A tryptophan on a helix of the target, a bacterial DUF7710 domain-containing protein, marks a site where nonpolar side chains lie among aspartates and other polar residues. The binder is an antibody Fv.

Target sequence: MNQTDAVWVFHGADARFASAVFRERSQAIAWIERHALSGVLTVYPLDISVYDWALANGHFKPKSQAQSEARFIGAFSSAAQAHLHFENGRAE

Starting design: VH: QVQLVQSGAEVKKPGSSVKVSCKASGGDAIYLAVSWVRQAPGQGLEYLGYIIIYTGSTRYNQKFKGRVTITADKSTSTAYMELSSLRSEDTAVYYCARLPIDPLSQNNDTYWGQGTMVTVSS VL: DVVMTQSPLSLPVTLGQPASISCRSSQSLDFDDLDTLLYWFQQRPGQSPRRLIYKVSNRDSGVPDRFSGSGSGTDFTLKISRVEAEDVGVYYCMQSRSSPLTFGQGTKLEIK

A model of the two together, with the target as the first chain:
């Protein structure tokens, strides 16, 4: 079994929370297809926040003090993470 | 252009500690993840861990957990690596560098400091 | 840890001739169909390492096109089509697929 440094997370179209986490993208896709799910499958690196990841990779720079404060950091997301959109089990 | 400039060579006795600095300058240097890598004389490269200067977030190679402490001062854009309980086999050139931090890292430019020779001898 | 094994460890080459360095990993370096996380570095005598190739086959800016990288999965190759005097040094492969980052032992290239 390969050591895991990133995971794939599925967030259903109308869901408040993510509904599944997979080590391998192919297994996530098979599950989404099997149940004809709609939503977004996104990869997350482990043991690093999206905020830290986006900073370190040049996808984000704070432009105000507010963007370095707890509320902003805790809510941070980035479209720069690799992701796939699904509609009724089909990738778009 | 980003530059990484390290502190000078150190000679240490076994059982002591060493703290090497790495000042990042230019561009968006405070947002860098700074990695630490060492190279024993005539040997290959060995990864120690990284810190993101701006947030202070760290990740260590488990081989060195408990002996390596990596810190940063974002006001001076400087990362530090401290290695404790030094042994003769810790004699090496210590580099700071910008390296990928995970399998999702983009094609960021790489930078290496000039290296800091740490000699551990009795 | 992912073990990176290079061969040969010592590579004497006649000036103007090709050179080839092999790197083999103990696990696949493919991350799904996104990227293959294999890198090549050159360390000239007395200098810090310098990246030559990122993600198997992409040359860094300023790296001559006589350098090329190839491979997938667990088997990778760095080729120099025509060795020049400035190519003397030690070449390292490195992986970032799995933590911690690990390097090959290095291949020392010399002009004979």
């Amino acid at each position: 079994m390969n050591q895991t440094d990133a995971v794939w997370v599925f967030h259903g179209a109308d869901a408040r929370f993510a509904s599944a986490v997979f080590r391998e993208r192919s297994q996530a896709i098979a599950w989404i297809e099997r149940h004809a799910l709609s939503g977004v499958l996104t990869v997350y690196p482990l043991d690093i926040s999206v905020y830290d990841w986006a900073l370190a990779n040049g996808h984000f720079k704070p432009k105000s003090q507010a963007q370095s404060e707890a509320r902003f950091i805790g809510a941070f997301s980035s479209a720069a993470q690799a992701h796939l959109h699904f509609e009724n089990g089909r990738a778009e | 252009q980003v530059q990484l400039v390290q502190s000078g060579a150190e000679v240490k006795k076994p059982g002591s500690s060493v703290k090497v600095s790495c000042k990042a300058s230019g561009g968006d240097a405070i947002y860098l993840a700074v990695s630490w890598v060492r190279q024993a004389p005539g040997q290959g490269l060995e990864y120690l861990g990284y810190i993101i200067i701006y947030t202070g977030s760290t990740r260590y190679n488990q081989k060195f957990k408990g002996r390596v402490t990596i810190t940063a001062d974002k006001s001076t854009s400087t990362a530090y690596m401290e290695l404790s309980s030094l042994r003769s086999e810790d004699t090496a050139v210590y580099y700071c560098a910008r390296l990928p931090i995970d399998p999702l890292s983009q094609n960021n430019d790489t930078y290496w400091g000039q290296g800091t020779m740490v000699t551990v001898s009795s | 840890d992912v073990v990176m094994t290079q061969s040969p460890l010592s590579l004497p080459v006649t000036l103007g001739q090709p050179a080839s360095i092999s790197c083999r990993s103990s696990q696949s370096l493919d991350f799904d169909d996104l990227d293959t996380l294999l890198y090549w570095f050159q360390q000239r005598p007395g200098q810090s390492p310098r990246r030559l190739i990122y993600k198997v086959s992409n040359r860094d800016s300023g790296v001559p096109d006589r350098f090329s990288g190839s491979g997938s999965g667990t088997d990778f190759t760095l080729k120099i089509s025509r060795v020049e005097a400035e190519d003397v040094g030690v070449y390292y492969c490195m992986q970032s697929r799995s933590s911690p980052l690990t390097f090959g032992q290095g291949t020392k290239l010399e002009i004979k």

Every structure and every change in binding described here is computed, not measured. Numbering runs sequentially along each chain, without an antibody scheme. Binder residues are marked heavy or light, and all others belong to the target.

At the start, heavy CDR-H1 lies against Leu55, Lys61 and Pro62, and CDR-H2 meets the helix around Asp52. CDR-H3 covers Val43, Pro45 and the tryptophan, Trp53, while the light chain reaches Asp5, Trp8 and Arg25. Each step modifies the best design so far and is judged against it, and only improvements are carried forward.

## Step 1: Heavy 105 and 108

Following heavy Ser105Ala and Asn108Glu, the complex is predicted to be less stable. Heavy Ser105 grazes target Trp53 and Asn57, and alanine brushes only Asn57. Heavy Asn108 hydrogen-bonds to target Asn57, whereas glutamate finds no lasting partner. That loss is a plausible cause, although the replacements are not tested separately.

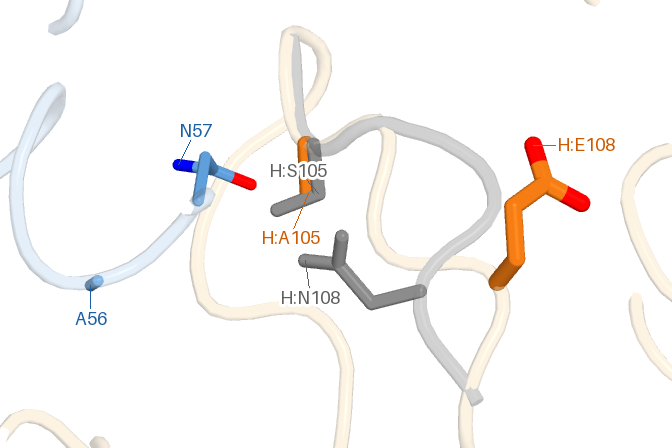
Heavy Asn108Glu and Ser105Ala near target Ala56 and Asn57, with old side chains gray, new ones orange and target residues blue. In every panel, a dashed line is a polar contact in that particular model; some don't hold up in repeat predictions, and the text doesn't count them.

## Step 2: Heavy 108

Within the binder, heavy Asn108Leu increases the predicted affinity. Leucine gives up the hydrogen bond to target Asn57 and rests against that residue instead, while heavy Leu104 gains contact with Ala6. A surface hydrogen bond competes with water, so nonpolar packing may be worth more here. The replacement is kept.

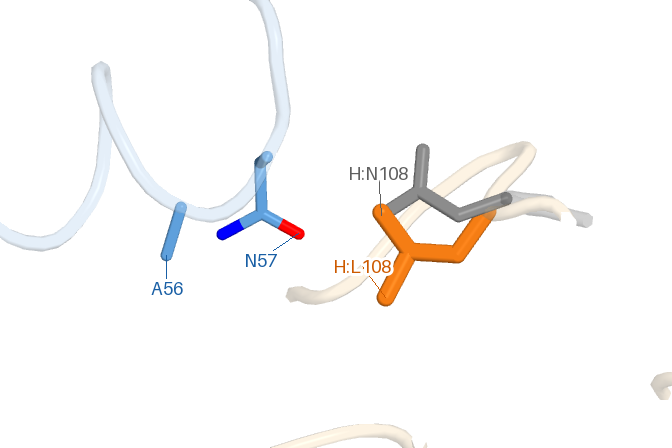
Heavy Asn108Leu beside target Ala56 and Asn57.

## Step 3: Heavy 55 and 106

Once heavy Thr55Ser and Gln106Asn are in place, the binder is expected to bind about as before. Serine retains the hydrogen bond to target Asp52 but, lacking threonine's methyl group, loses the packing against Tyr51 and Asp52. Heavy 106 loses a faint contact with target Asn57. New packing between heavy Tyr54 and Leu55 may compensate.

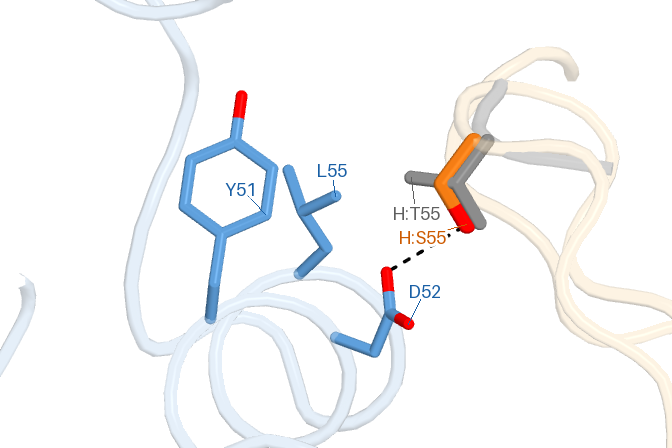
Heavy Thr55Ser with target Tyr51, Asp52 and Leu55.

## Step 4: Heavy 102 and light 99

Swapping in heavy Asp102Thr and light Ser99Tyr gives a stronger predicted binder. Threonine stays against target Pro45, although this model lacks the aspartate's hydrogen bond to Trp53. Light Ser99 skims Gln3 and Asp5, and tyrosine only Asp5. Nearby, light Gln27 now packs against Gln3 and bonds to its backbone, and light Arg97 hydrogen-bonds to Thr4. The gain could come from removing a charge beside nonpolar residues or from better engagement of the target's N-terminus. Both replacements are kept.

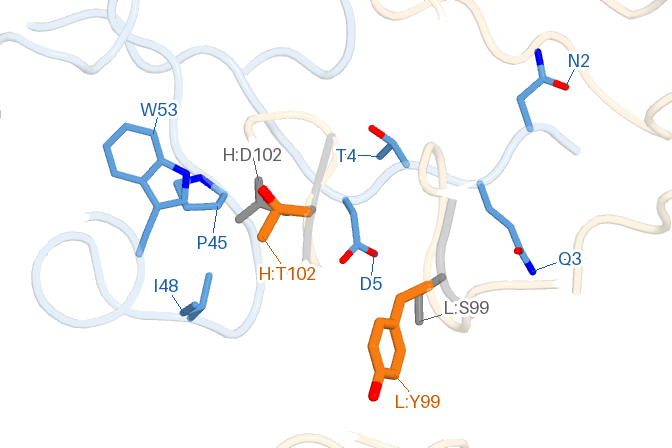
Heavy Asp102Thr and light Ser99Tyr with target Gln3, Thr4, Asp5, Pro45 and Trp53.

## Step 5: Heavy 52

For predicted binding, heavy Ile52Asp is very harmful. Isoleucine lies against Asp52 and Ala56 on the target helix, but the variant cannot be placed reliably on the target. Its contacts are therefore unknown, though exchanging a nonpolar group for a carboxylate beside target Asp52 would be expected to cost packing and add repulsion.

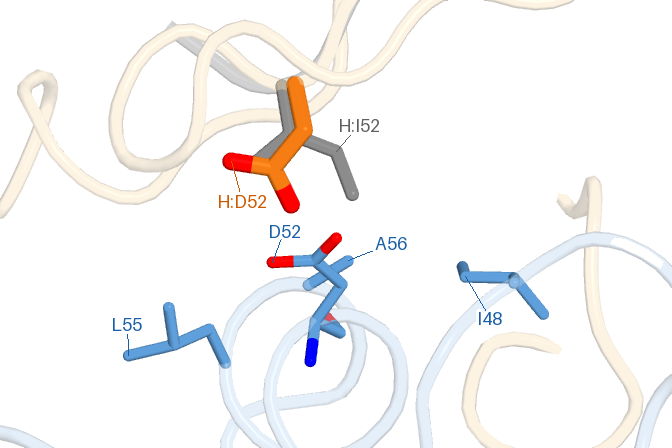
Heavy Ile52Asp, laid onto the earlier design's pose, with target Ile48, Asp52, Leu55 and Ala56.

## Step 6: Heavy 104 and 105

Heavy Leu104Trp with Ser105Tyr is predicted to make a worse binder. Tryptophan covers the same residues as leucine, target Ala6, Val43, Tyr44, Pro45 and Trp53, but loses the backbone hydrogen bond to Trp53. Tyrosine, like serine, only grazes target Asn57. Heavy Thr102 shifts from Pro45 to Trp53, light Gln27 and Ser98 stop packing against Gln3, and light Asp32 approaches the like-charged Glu24. The added bulk seems to disturb the surrounding fit.

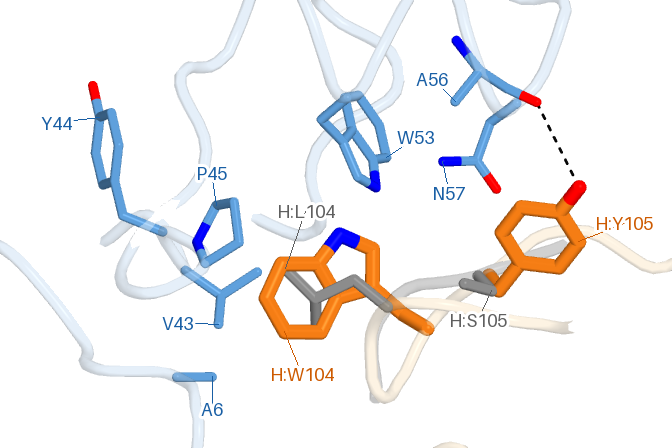
Heavy Leu104Trp and Ser105Tyr with target Ala6, Val43, Tyr44, Pro45, Trp53 and Asn57.

## Step 7: Heavy 54

Following heavy Tyr54Phe, the modelled complex is about equally stable. Removing the hydroxyl removes a hydrogen bond to target Ser68, but the ring remains on Pro62 and now also rests against Ser68. The hydroxyl appears dispensable.

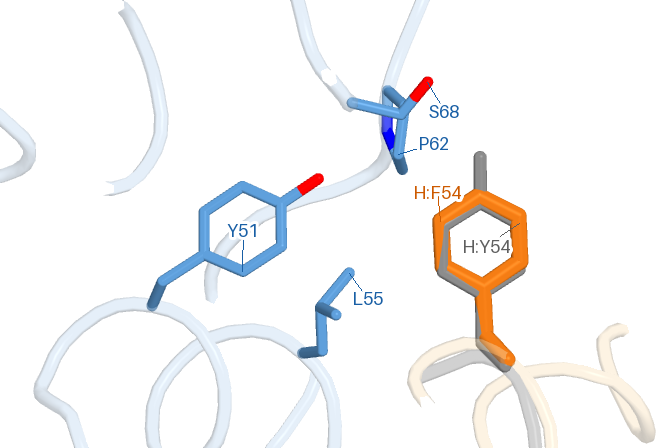
Heavy Tyr54Phe with target Tyr51, Leu55, Pro62 and Ser68.

## Step 8: Heavy 52 and light 98

Within the binder, heavy Ile52Arg and light Ser98Thr sharply decrease the predicted affinity. Beforehand, the isoleucine contacts target Asp52 and Ala56, and the serine contacts Gln3. Afterward, no trustworthy arrangement emerges. The light replacement may contribute, but variants with either charge at heavy 52 have now fared badly, suggesting a need for a compact nonpolar side chain.

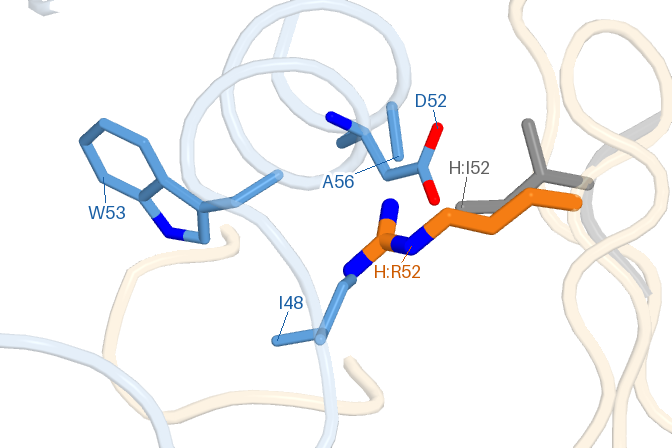
Heavy Ile52Arg, laid onto the earlier design's pose, with target Ile48, Asp52, Trp53 and Ala56.

## Step 9: Heavy 57 and 59

Once heavy Ser57Asn and Arg59Ile are introduced, the binder is expected to bind more loosely. Asparagine preserves serine's hydrogen bond to target Asp52 and adds packing. Isoleucine still touches Asp47 but cannot form arginine's salt bridges to Asp5 and Asp47, probably the main cost. Among other shifts, heavy Ile52 leaves Ala56, and the light chain trades hydrogen bonds to Gln3 and Thr4 for bonding to Asp5.

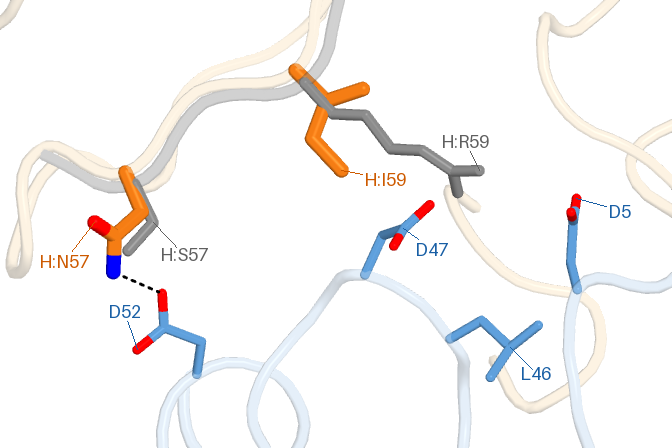
Heavy Arg59Ile and Ser57Asn with target Asp5, Leu46, Asp47 and Asp52.

## Step 10: Heavy 50

Swapping in heavy Tyr50Ile leaves a weaker predicted binder. Tyrosine only brushes target Asp47 and Ile48, and isoleucine makes no consistent contact. So small a loss does not readily explain the result, although the ring might support neighboring binder side chains.

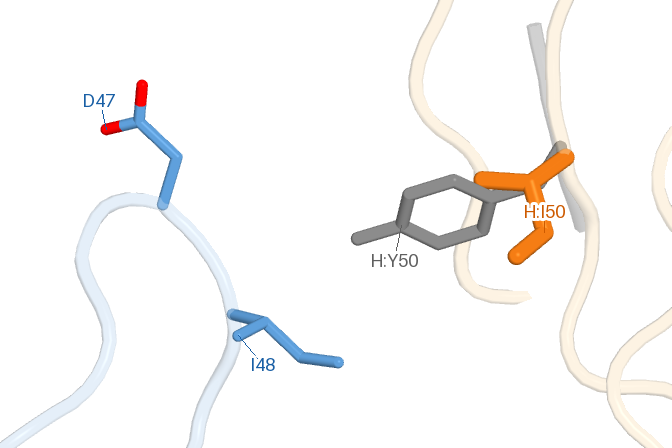
Heavy Tyr50Ile near target Asp47 and Ile48.

## Step 11: Heavy 57 and 106

For predicted binding, heavy Ser57Asn with Gln106Tyr is of little consequence. Asparagine again bonds to target Asp52 and packs against it. Heavy Gln106, in this comparison, makes a backbone hydrogen bond to target Asn57 and touches His59, whereas tyrosine merely skims Asn57. Since heavy Ser57Asn is tolerated here, losing the arginine becomes the likelier explanation for step 9.

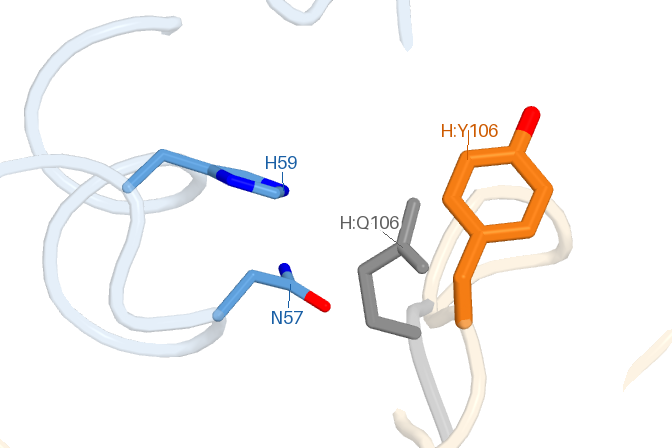
Heavy Gln106Tyr with target Asn57 and His59.

## Step 12: Heavy 31

Heavy Tyr31Glu is predicted to make a much worse binder. The tyrosine spans target Leu55, Lys61 and Pro62, while glutamate reaches only Lys61. Hydrogen bonds from heavy Arg98 to the Ala56 backbone and from light Arg97 to Thr4 also disappear. A negative charge near the lysine apparently cannot replace a broad ring on this largely nonpolar patch.

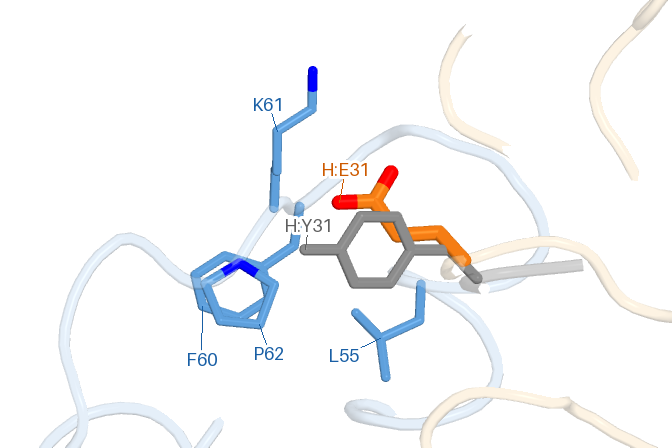
Heavy Tyr31Glu with target Leu55, Phe60, Lys61 and Pro62.

## Step 13: Light 37 and 101

Following light Leu37Asn and Leu101Tyr, the complex is computed to be more stable. Neither leucine holds a contact with the target, nor does the new asparagine, but the longer tyrosine hydrogen-bonds to Asp5. Light Asp32 gains a salt bridge to Arg25, and heavy Thr102 and Gln106 settle against target Trp53 and Asn57, respectively. Heavy Arg98 releases Ala56, and heavy Leu104 leaves Ala6. The bond to Asp5 may help, but its effect cannot be separated from these adjustments. Both replacements are kept.

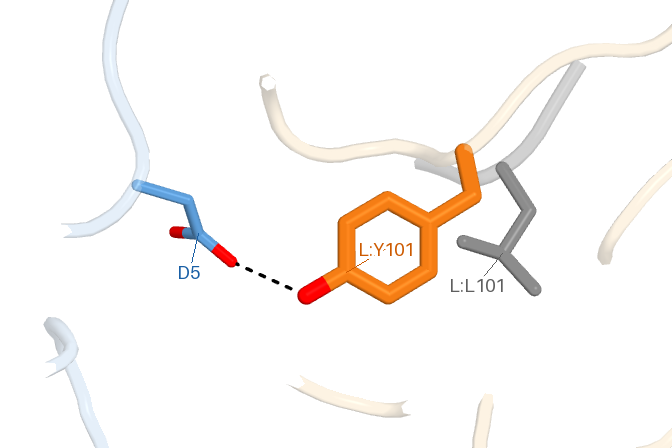
Light Leu101Tyr with target Asp5.

## Step 14: Heavy 106 and light 32

Within the binder, heavy Gln106His and light Asp32Tyr decrease the predicted affinity. Histidine reproduces glutamine's contacts with target Asn57 and His59. Tyrosine keeps the hydrogen bond to Trp8, adds packing there and bonds to the Arg25 backbone, but forfeits the salt bridge to Arg25. Light Arg97 also loses Thr4. The aspartate's charge may thus be useful despite nearby target Glu24.

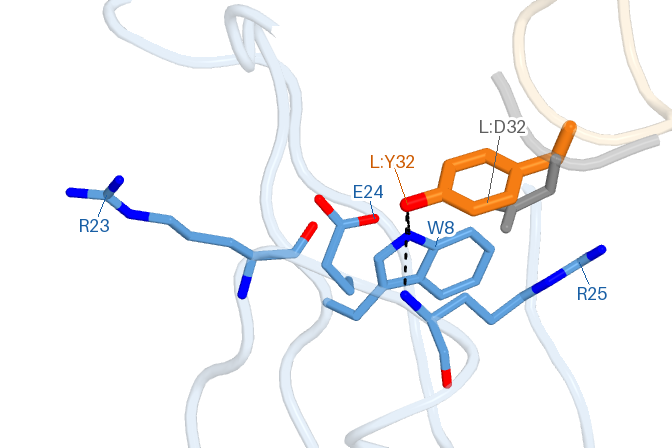
Light Asp32Tyr with target Trp8, Arg23, Glu24 and Arg25.

## Step 15: Heavy 34 and 106

Once heavy Val34Ile and Gln106Glu are made, predicted binding is much as before. Heavy 34 stays clear of the target in both forms. Glutamate retains the contacts with target Asn57 and His59 and adds a hydrogen bond to His59, perhaps offset by the cost of drawing a charge out of water.

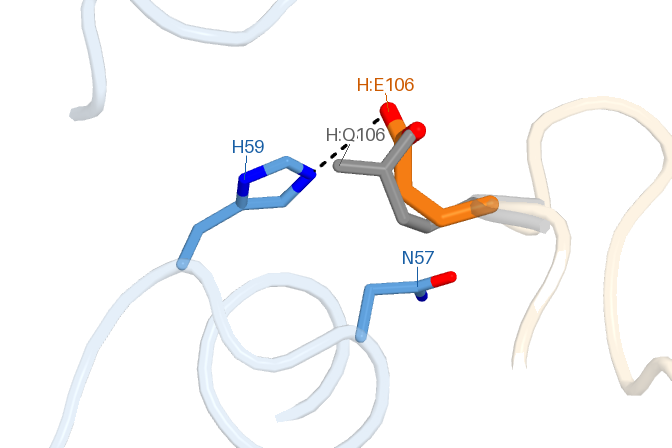
Heavy Gln106Glu with target Asn57 and His59.

## Step 16: Heavy 107 and 110

Swapping in heavy Asn107Ser and Thr110Asp leaves an about equally good predicted binder. Although both positions lie in CDR-H3, neither engages the target steadily before or after, which probably explains their tolerance.

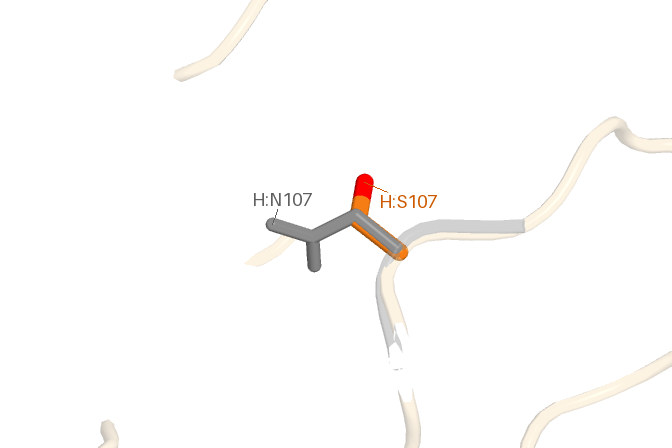
Heavy Asn107Ser, with no target residue close enough to draw.

## Step 17: Heavy 34 and light 56

For modelled binding, heavy Val34Ile with light Val56Ala makes little difference. One side chain grows in CDR-H1 and the other shrinks in CDR-L2, but neither has a lasting target contact in either form.

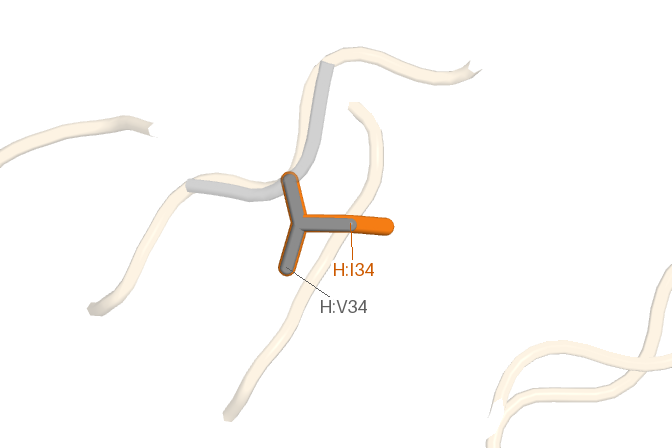
Heavy Val34Ile, with no target residue near enough to show.

## Step 18: Heavy 103 and 106

Heavy Pro103Val with Gln106Arg is predicted to be roughly neutral. Proline rests on target Asp5 and Ala6, whereas valine only grazes Ala6, Pro45 and Trp53. Arginine leaves His59 but adds hydrogen bonds to the backbone of target Asn57 and Gly58. These may balance the contacts lost by light Arg97 with Thr4 and Asp5, and by light Tyr101 with Asp5.

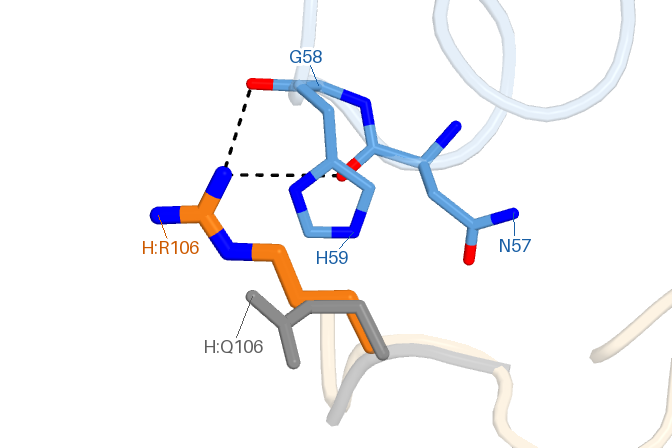
Heavy Gln106Arg with target Asn57, Gly58 and His59.

## The final design and the target's preferences

The best design overall comes from step 13 and carries heavy Asp102Thr and Asn108Leu with light Leu37Asn, Ser99Tyr and Leu101Tyr. It is predicted to bind far better than the starting design, and its interface is modelled with confidence.

Final design: VH: QVQLVQSGAEVKKPGSSVKVSCKASGGDAIYLAVSWVRQAPGQGLEYLGYIIIYTGSTRYNQKFKGRVTITADKSTSTAYMELSSLRSEDTAVYYCARLPITPLSQNLDTYWGQGTMVTVSS VL: DVVMTQSPLSLPVTLGQPASISCRSSQSLDFDDLDTNLYWFQQRPGQSPRRLIYKVSNRDSGVPDRFSGSGSGTDFTLKISRVEAEDVGVYYCMQSRSYPYTFGQGTKLEIK

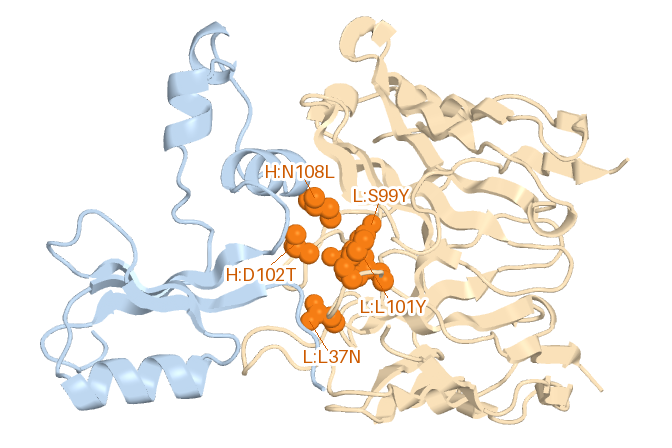
The whole final complex, with the target pale blue, the binder pale orange and side chains that differ from the start as orange spheres.

The predictions most strongly favor keeping an aromatic ring at heavy 31, over Leu55, Lys61 and Pro62, and a compact nonpolar side chain at heavy 52, against the target helix. Leucine at heavy 108, against target Asn57, is the only improvement isolated in a single replacement.

Paired replacements suggest keeping complementary charges, with heavy Arg59 facing Asp5 and Asp47 and light Asp32 facing Arg25. They also favor moderate size near Val43, Pro45 and Trp53, as in heavy Leu104 and Thr102, the latter hydrogen-bonding to Trp53 in the final model. Designs with polar light-chain contacts along Gln3, Thr4 and Asp5 tend to fare well.

Heavy 106 appears to accept varied side chains, and heavy 54 can do without its hydroxyl. The predictions argue against a charge at heavy 52, an acid at heavy 31, large rings at heavy 104 and 105 together, and exchanging heavy Tyr50 for isoleucine, however slight its direct contact looks.